A tyrosine on one of the target's helices gives this site its landmark, offering both a broad ring for side chains to rest against and a partner for hydrogen bonds. The target is a CHCH domain-containing protein from Sarcocystidae, possibly a single domain of it. All structures and binding effects described here are computed predictions, not experimental findings.

Target sequence: MASVFEARSSFHDLEQCARVAGPQRWEADCHSARQRALQAAADVMTRECGAYGDAFFQCYRHGFRLEGCQGEKSTMQLLRCQQKVSDRVVSL

The starting design is a 66-residue minibinder: MSIIDQAIEFISELTQQGFSPEEKLEALVEKIREIAGDEISREEFRVAVFAVVLTKRIRKIAERSR

Computed backbone of the complex, before any changes:
């Protein structure tokens, strides 16, 4: 499971790839770097936000009909956690 | 195309259109139900939903790459 350091390194690699490829070519040329960065960030988020993710998944499985699943509360808890991870991984 | 790949592509389109993270997550949930229903695993679901916040940052990396 990737560390925060490994995830940050993966996003640095993606940034370097995008710089070389340019905005018109990076989608095609940097696909592998993008997938590695996304997977590394997913590992960090699973470790740090897994409980929120699991709760949100339970809401999905029950069509958002469970108590506590309606409205913005469950959505915002997950998004806040994901944003904190994103800020740590792509702070550079 | 995997569920995760479809989710990432879908979120990228919404990000280009300027959708907020909350709007993207709500739209992604509907998209996942359409393409996978109850067949998506917990792990796949987690990966798909975190793309909501990361796609904007990845796009900004490409824009600043000049």
């Amino acid at each position: 499971m990737a560390s925060v350091f490994e995830a940050r390194s993966s996003f640095h690699d993606l940034e370097q790839c995008a710089r070389v490829a340019g905005p018109q070519r990076w989608e095609a040329d940097c696909h592998s770097a993008r997938q590695r960065a996304l997977q590394a960030a997913a590992d960090v988020m699973t470790r740090e936000c897994g409980a929120y993710g699991d709760a949100f998944f339970q809401c999905y499985r029950h069509g958002f009909r469970l108590e506590g699943c309606q409205g913005e509360k469950s959505t915002m808890q997950l998004l806040r956690c994901q944003q904190k991870v994103s800020d740590r991984v792509v702070s550079l | 195309m995997s569920i995760i790949d479809q989710a990432i592509e879908f979120i990228s389109e919404l990000t280009q259109q300027g959708f907020s993270p909350e709007e993207k997550l709500e739209a992604l949930v509907e998209k996942i139900r359409e393409i996978a229903g109850d067949e998506i695993s917990r792990e796949e679901f987690r990966v798909a939903v975190f793309a909501v916040v990361l796609t904007k940052r990845i796009r900004k990396i490409a824009e600043r790459s000049r």

The binder's second helix and the following loop gather around that tyrosine, target Tyr60, and nearby Phe56. Its third helix runs from target Phe57, past Met45 and Leu38, to Trp26. Each mutant is made from the best design so far, the working design, and compared with it.

With P21V and I61T applied, binding is predicted to weaken. Binder Val21 touches target Leu79 as the proline does, and binder Thr61 keeps the isoleucine's contact with target Glu15. The contacts therefore do not explain the loss. Threonine offers less nonpolar surface, which may matter, but either edit could be responsible. Neither is kept.

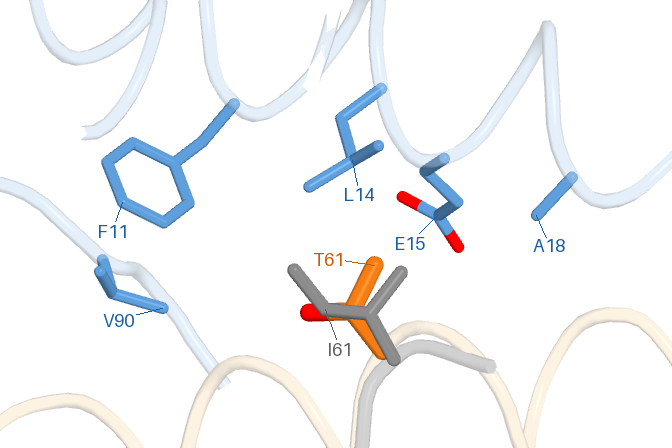
The I61T edit, with the old side chain gray, the new one orange, and target residues including Phe11, Leu14 and Glu15 blue. In every panel, a dashed line is a polar contact in that particular model; only those that persist from model to model count as bonds in the text.

Engineered into the working design, V53P tightens predicted binding. Proline lies against target Gln82 just as valine does, while contacts appear elsewhere: binder Glu22, Val49 and Leu54 reach target Met76, Phe56 and Ala41, respectively. Proline usually disturbs a helix, and here a small bend may seat the third helix better. The edit is carried forward.

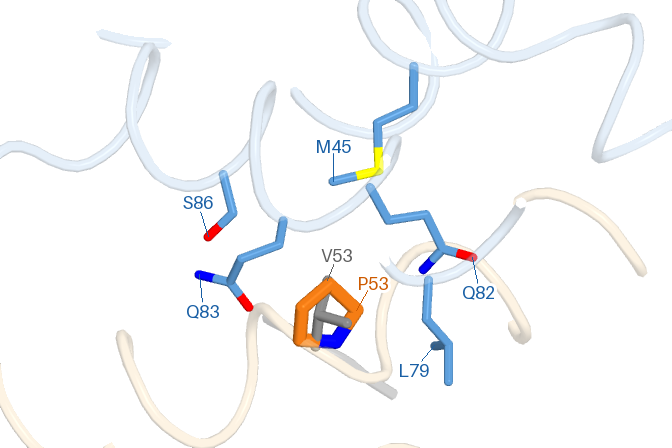
The V53P edit beside target Met45, Gln82 and Ser86.

For G37D with F50W, the computed effect on binding is strongly unfavorable. In the working design, the backbone of binder Gly37 hydrogen-bonds to target Tyr60, and binder Phe50 rests among target Ala42, Met45, Thr46 and Gln82. The mutant cannot be placed reliably on the target, so its contacts are unknown. The loop may need glycine's flexibility, but this pair cannot separate the edits, and it is dropped.

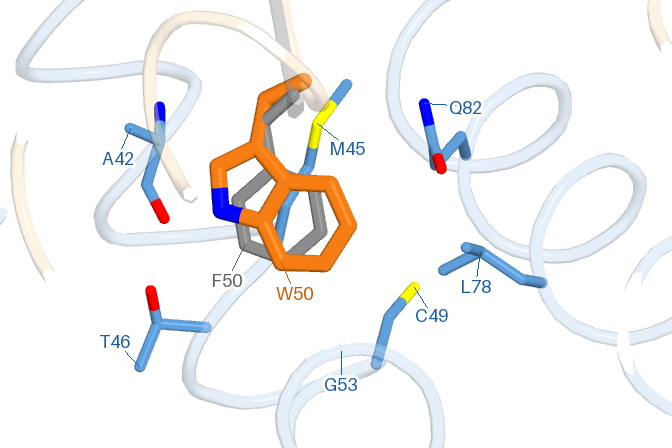
The F50W edit among target Ala42, Met45, Thr46 and Gln82.

The mutant carrying V47L and P53D is classed as lowering predicted affinity. Leucine at binder position 47 only grazes target Gln39 and Ala42, as valine does. Binder Asp53 trades the proline's contact with target Gln82 for a hydrogen bond to target Ser86, which loses its contact with binder Leu54. The new bond may not repay the cost of drawing a charge out of water. Pro53 and Val47 stay.

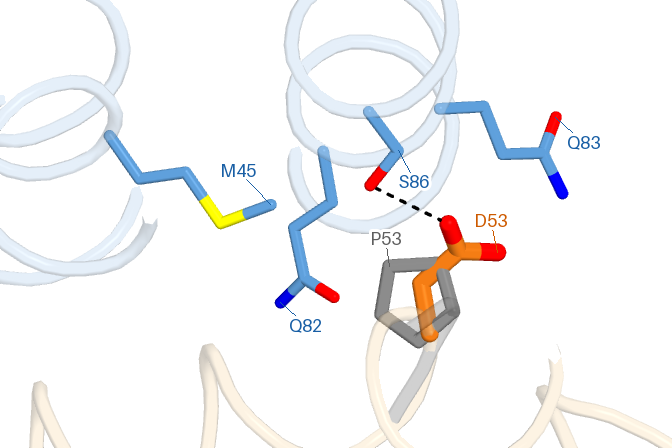
The P53D edit near target Gln82, Gln83 and Ser86.

With I40M and S41V applied, binding is expected to fall sharply. Both sit in the loop before the third helix, where binder Ile40 leans on target Tyr60 and binder Ser41 brushes target Phe57. No dependable bound arrangement emerges for the mutant. An altered loop shape is one possible cause, and both edits are discarded.

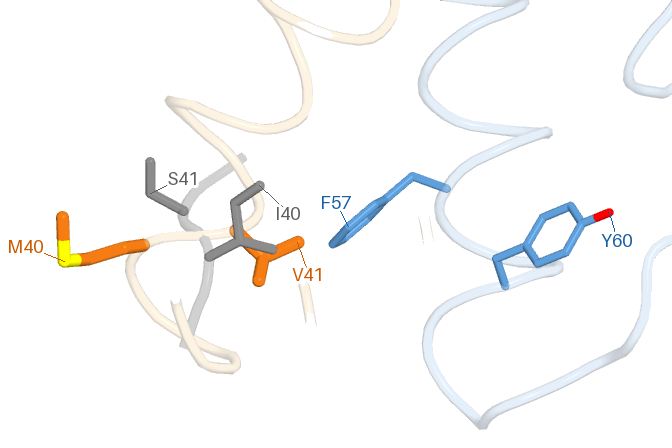
The I40M and S41V edits beside target Phe57 and Tyr60.

Introduced into the second helix, E22M essentially preserves modelled binding. Methionine retains the glutamate's contacts with target Met76 and Leu79 and adds Thr75. Extra nonpolar contact apparently buys little here, so the working design keeps Glu22.

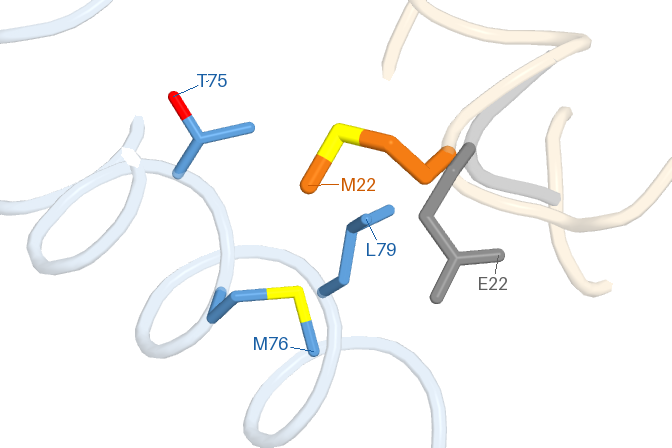
The E22M edit with target Thr75, Met76 and Leu79.

The predicted effect of P21R with R57I is strongly unfavorable. Binder Arg57 forms a salt bridge with target Asp87 and a hydrogen bond to the backbone of target Val90. Isoleucine still touches Val90 but can make neither polar interaction. Meanwhile, binder Arg21 only skims target Leu79 and Gln83, where proline sits against Leu79, and the bridge from binder Arg46 to target Asp54 disappears. Lost charge pairing is a plausible cause, though both edits may contribute. Neither is retained.

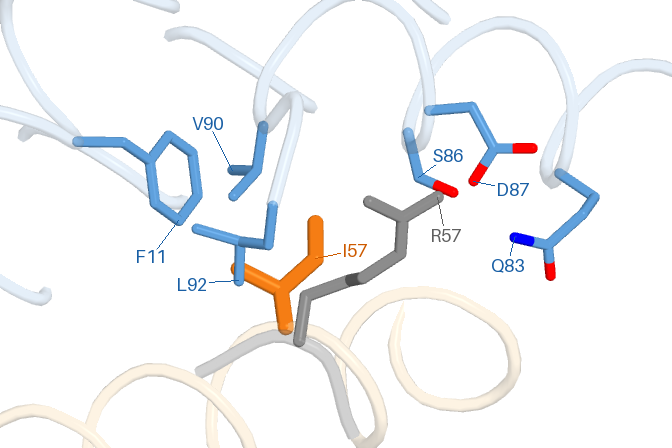
The R57I edit near target Ser86, Asp87, Val90 and Leu92.

The E22Y and L54K mutant is predicted to be strongly affinity-reducing. Binder Leu54 nestles among target Leu38, Ala41, Met45 and Ser86. Lysine turns away from the nonpolar members of that group, lying along target Gln82 and Ser86 and hydrogen-bonding to Gln83, and binder Arg57 loses its salt bridge. Binder Tyr22 keeps target Leu79 while exchanging Met76 for Thr75. A charge in a hydrophobic patch seems the likelier problem, although it is not tested alone. The pair is dropped.

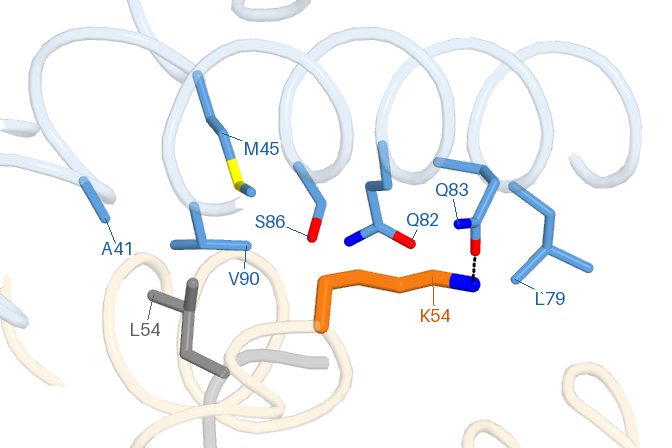
The L54K edit among target Ala41, Met45, Gln82, Gln83 and Ser86.

With P21F and S41M in place, predicted binding is greatly reduced. Binder Pro21 normally meets target Leu79, and binder Ser41 lightly touches target Phe57, but the mutant's placement is too uncertain to show what the replacements do. Both this pair and the earlier S41V pair put a hydrophobic residue at position 41. Serine often caps the start of a helix, so its role may be structural, though the accompanying edits prevent a firm conclusion. The working design is unchanged.

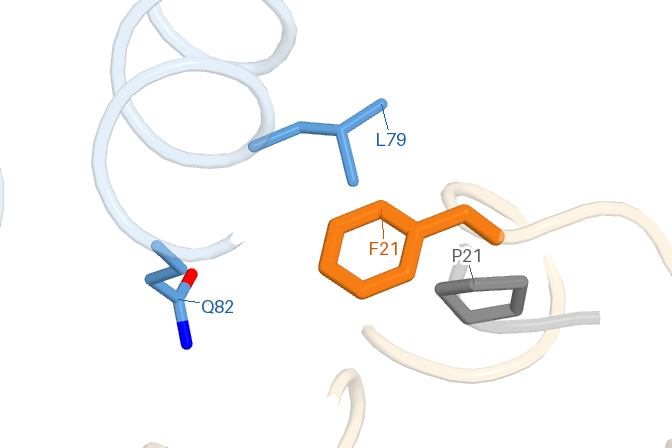
The P21F edit beside target Leu79 and Gln82.

Built into the third helix, R42I and F50V loosen modelled binding. Binder Ile42 maintains the contact with target Phe57 and adds Arg61. Binder Val50 still meets target Ala42 and Met45 but falls short of Thr46 and Gln82, and the backbone hydrogen bond from binder Val49 to target Gln82 is lost. Valine probably leaves empty some space that the ring fills. Neither edit goes forward.

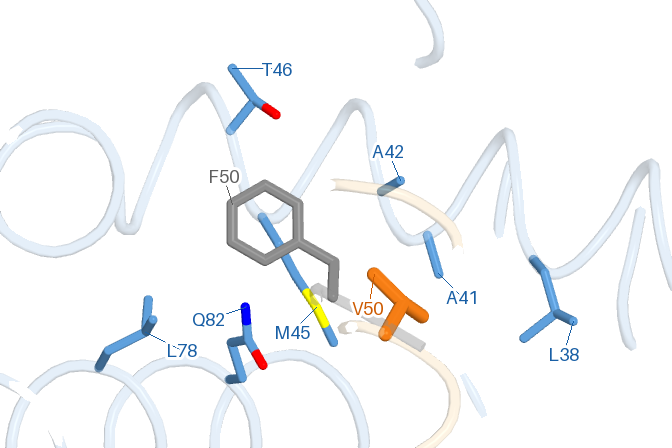
The F50V edit among target Ala42, Met45, Thr46 and Gln82.

For V47G with I58T, the expected effect on binding is highly unfavorable. Binder Ile58 is surrounded by target Phe11, Leu14, Trp26, Arg34 and Leu38, whereas the smaller, more polar threonine holds only Leu14. Binder Gly47 gives up valine's faint contact with target Gln39 and Ala42 and may also destabilize the helix. A poorly filled hydrophobic pocket is a likely contributor, and both edits are set aside.

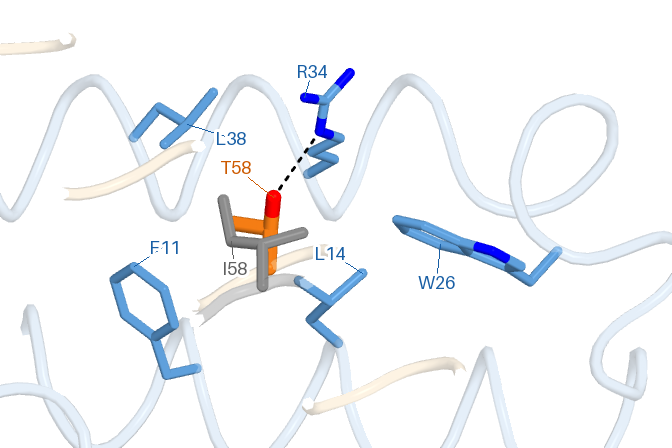
The I58T edit among target Phe11, Leu14, Trp26, Arg34 and Leu38.

The Q16K and V47F mutant is classed as enhancing predicted affinity. In the binder's first helix, Gln16 has no lasting partner, but Lys16 forms a salt bridge with target Glu27. Binder Phe47 spans a gap that valine hardly crosses, settling against target Leu38, Gln39 and Ala42. Elsewhere, binder Ile61 gains target Phe11 and Leu14, while binder Ile8 leaves target Leu38. The charge pair, the ring or both may supply the gain, and both edits join the working design.

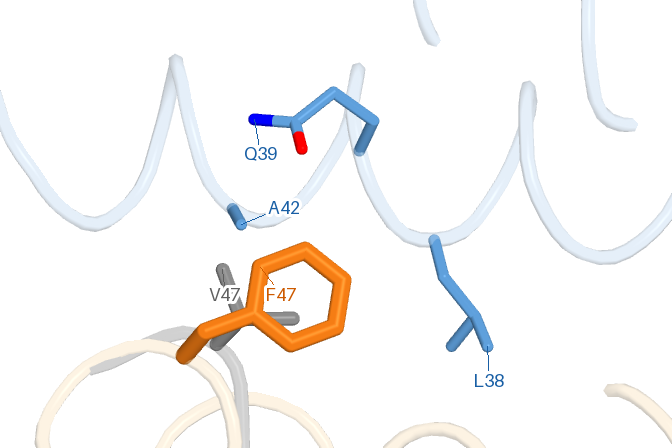
The V47F edit beside target Leu38, Gln39 and Ala42.

With L54Y applied, binding is expected to stay about the same. Tyrosine keeps target Ala41, Met45 and Ser86, gives up Leu38, and reaches Phe11, Val89 and Val90. However, binder Arg57 loses its hydrogen bond to target Ser86, and the second helix sheds contacts with target Thr75 and Leu79. Gains and losses seem to cancel, so the binder keeps Leu54.

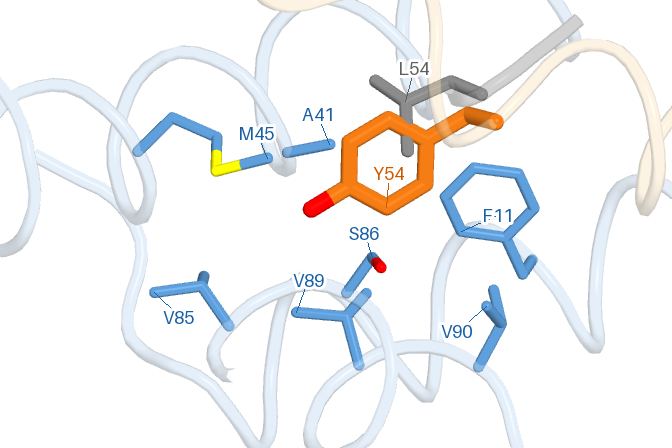
The L54Y edit among target Phe11, Ala41, Met45, Ser86, Val89 and Val90.

Engineered into the second helix, I32V loosens predicted binding. Both side chains touch target Tyr60, so no lost partner accounts for the result. Valine is one carbon smaller and may simply cover the ring less snugly. Ile32 remains in the binder.

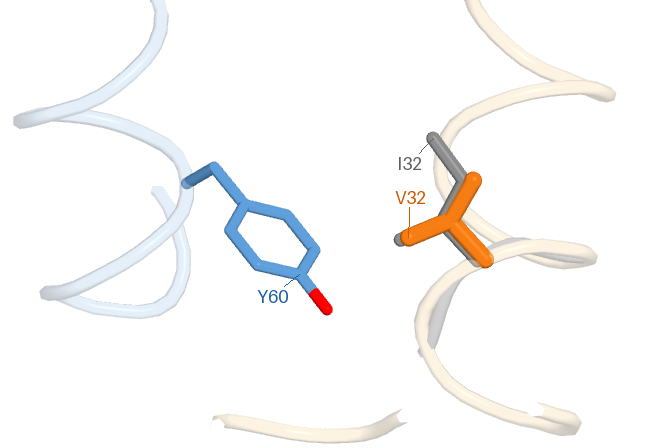
The I32V edit beside target Tyr60.

The computed effect of E22R on binding is roughly null. Arginine leaves the glutamate's partners, target Met76 and Leu79, to form a salt bridge with target Glu72. Binder Pro21 and Leu25 also lose target Leu79 and Thr75, respectively. A new salt bridge need not be a net gain when nearby packing suffers, and the edit is not adopted.

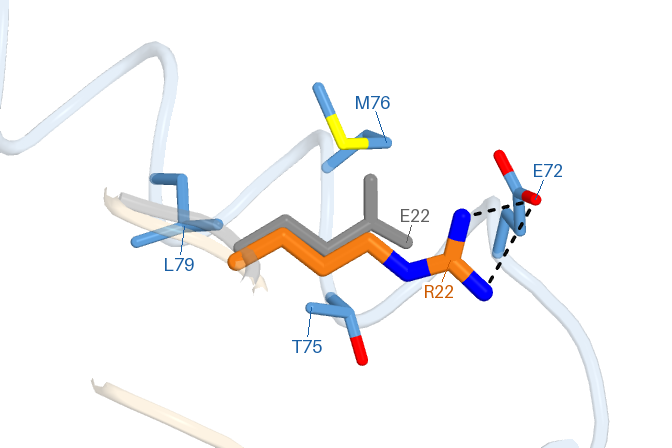
The E22R edit with target Glu72, Thr75, Met76 and Leu79.

The R57N mutant is predicted to be strongly affinity-reducing. Asparagine preserves the hydrogen bond to target Ser86 and the contacts with Val90 and Leu92. It loses the salt bridge to target Asp87 and the hydrogen bond to the backbone of target Leu92. This single edit isolates the position and, consistent with the R57I pair, suggests that arginine's charge and reach are what count. The binder keeps Arg57.

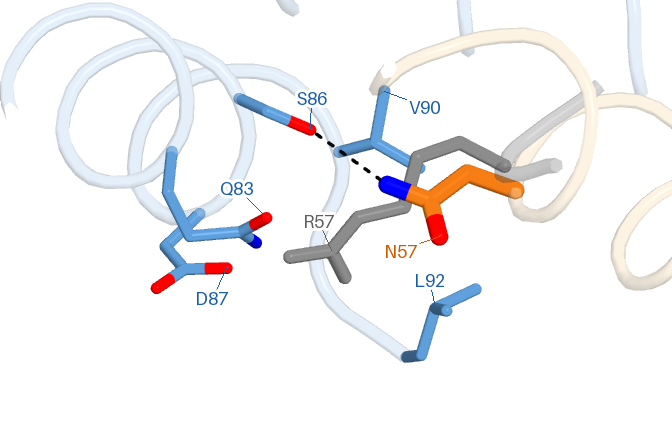
The R57N edit near target Ser86, Asp87, Val90 and Leu92.

With F50W and A62G applied, predicted binding is enhanced. Binder Trp50 retains the phenylalanine's contacts with target Ala42, Met45, Thr46, Cys49 and Gln82, extends to target Gly50 and Leu78, and hydrogen-bonds to Thr46. Binder Gly62 only brushes target Pro23 and Trp26, where alanine rests against Trp26. The contacts point to the larger ring as the source of the gain, although it is not isolated. Since tryptophan is accommodated here, G37D becomes the likelier cause of the earlier F50W pair's failure, allowing that the surrounding design has changed. F50W and A62G are both kept.

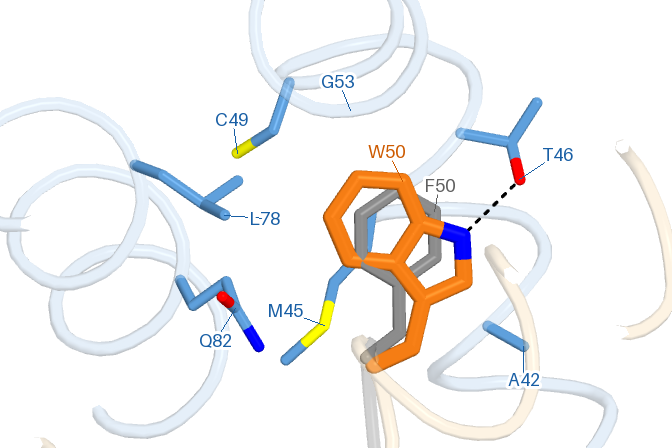
The F50W edit among target Met45, Thr46, Cys49, Leu78 and Gln82.

The best design overall combines Q16K, V47F, F50W, V53P and A62G. It is predicted to bind far better than the start, and its interface is modelled with confidence.

Final sequence: MSIIDQAIEFISELTKQGFSPEEKLEALVEKIREIAGDEISREEFRFAVWAVPLTKRIRKIGERSR

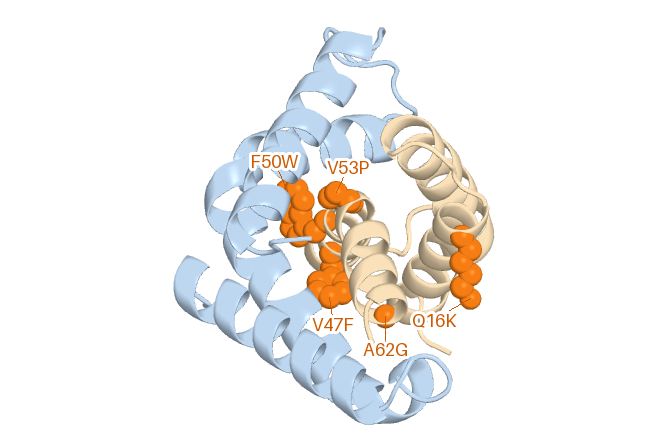
The whole final complex, with the target pale blue, the binder pale orange, and side chains that differ from the start as orange spheres.

The predictions favor a third helix that fills the target's nonpolar surface with large side chains. In the binder, that means phenylalanine at 47, tryptophan at 50, leucine or tyrosine at 54 and isoleucine at 58, with proline preferred at 53. They strongly favor Arg57 opposite target Asp87. Binder Lys16 opposite target Glu27 may help, though its contribution cannot be separated from that of Phe47. Around target Tyr60, they favor binder Ile32 and the original loop with Gly37, Ile40 and Ser41, while position 22 accepts glutamate, methionine or arginine about equally.

The changes to avoid, by these predictions, are shortening binder Ile32 and replacing Arg57 with a shorter, neutral residue. Paired edits also warn, less decisively, against charges at binder positions 53 and 54, smaller side chains at 50 and 58, and changes to Pro21 or the loop.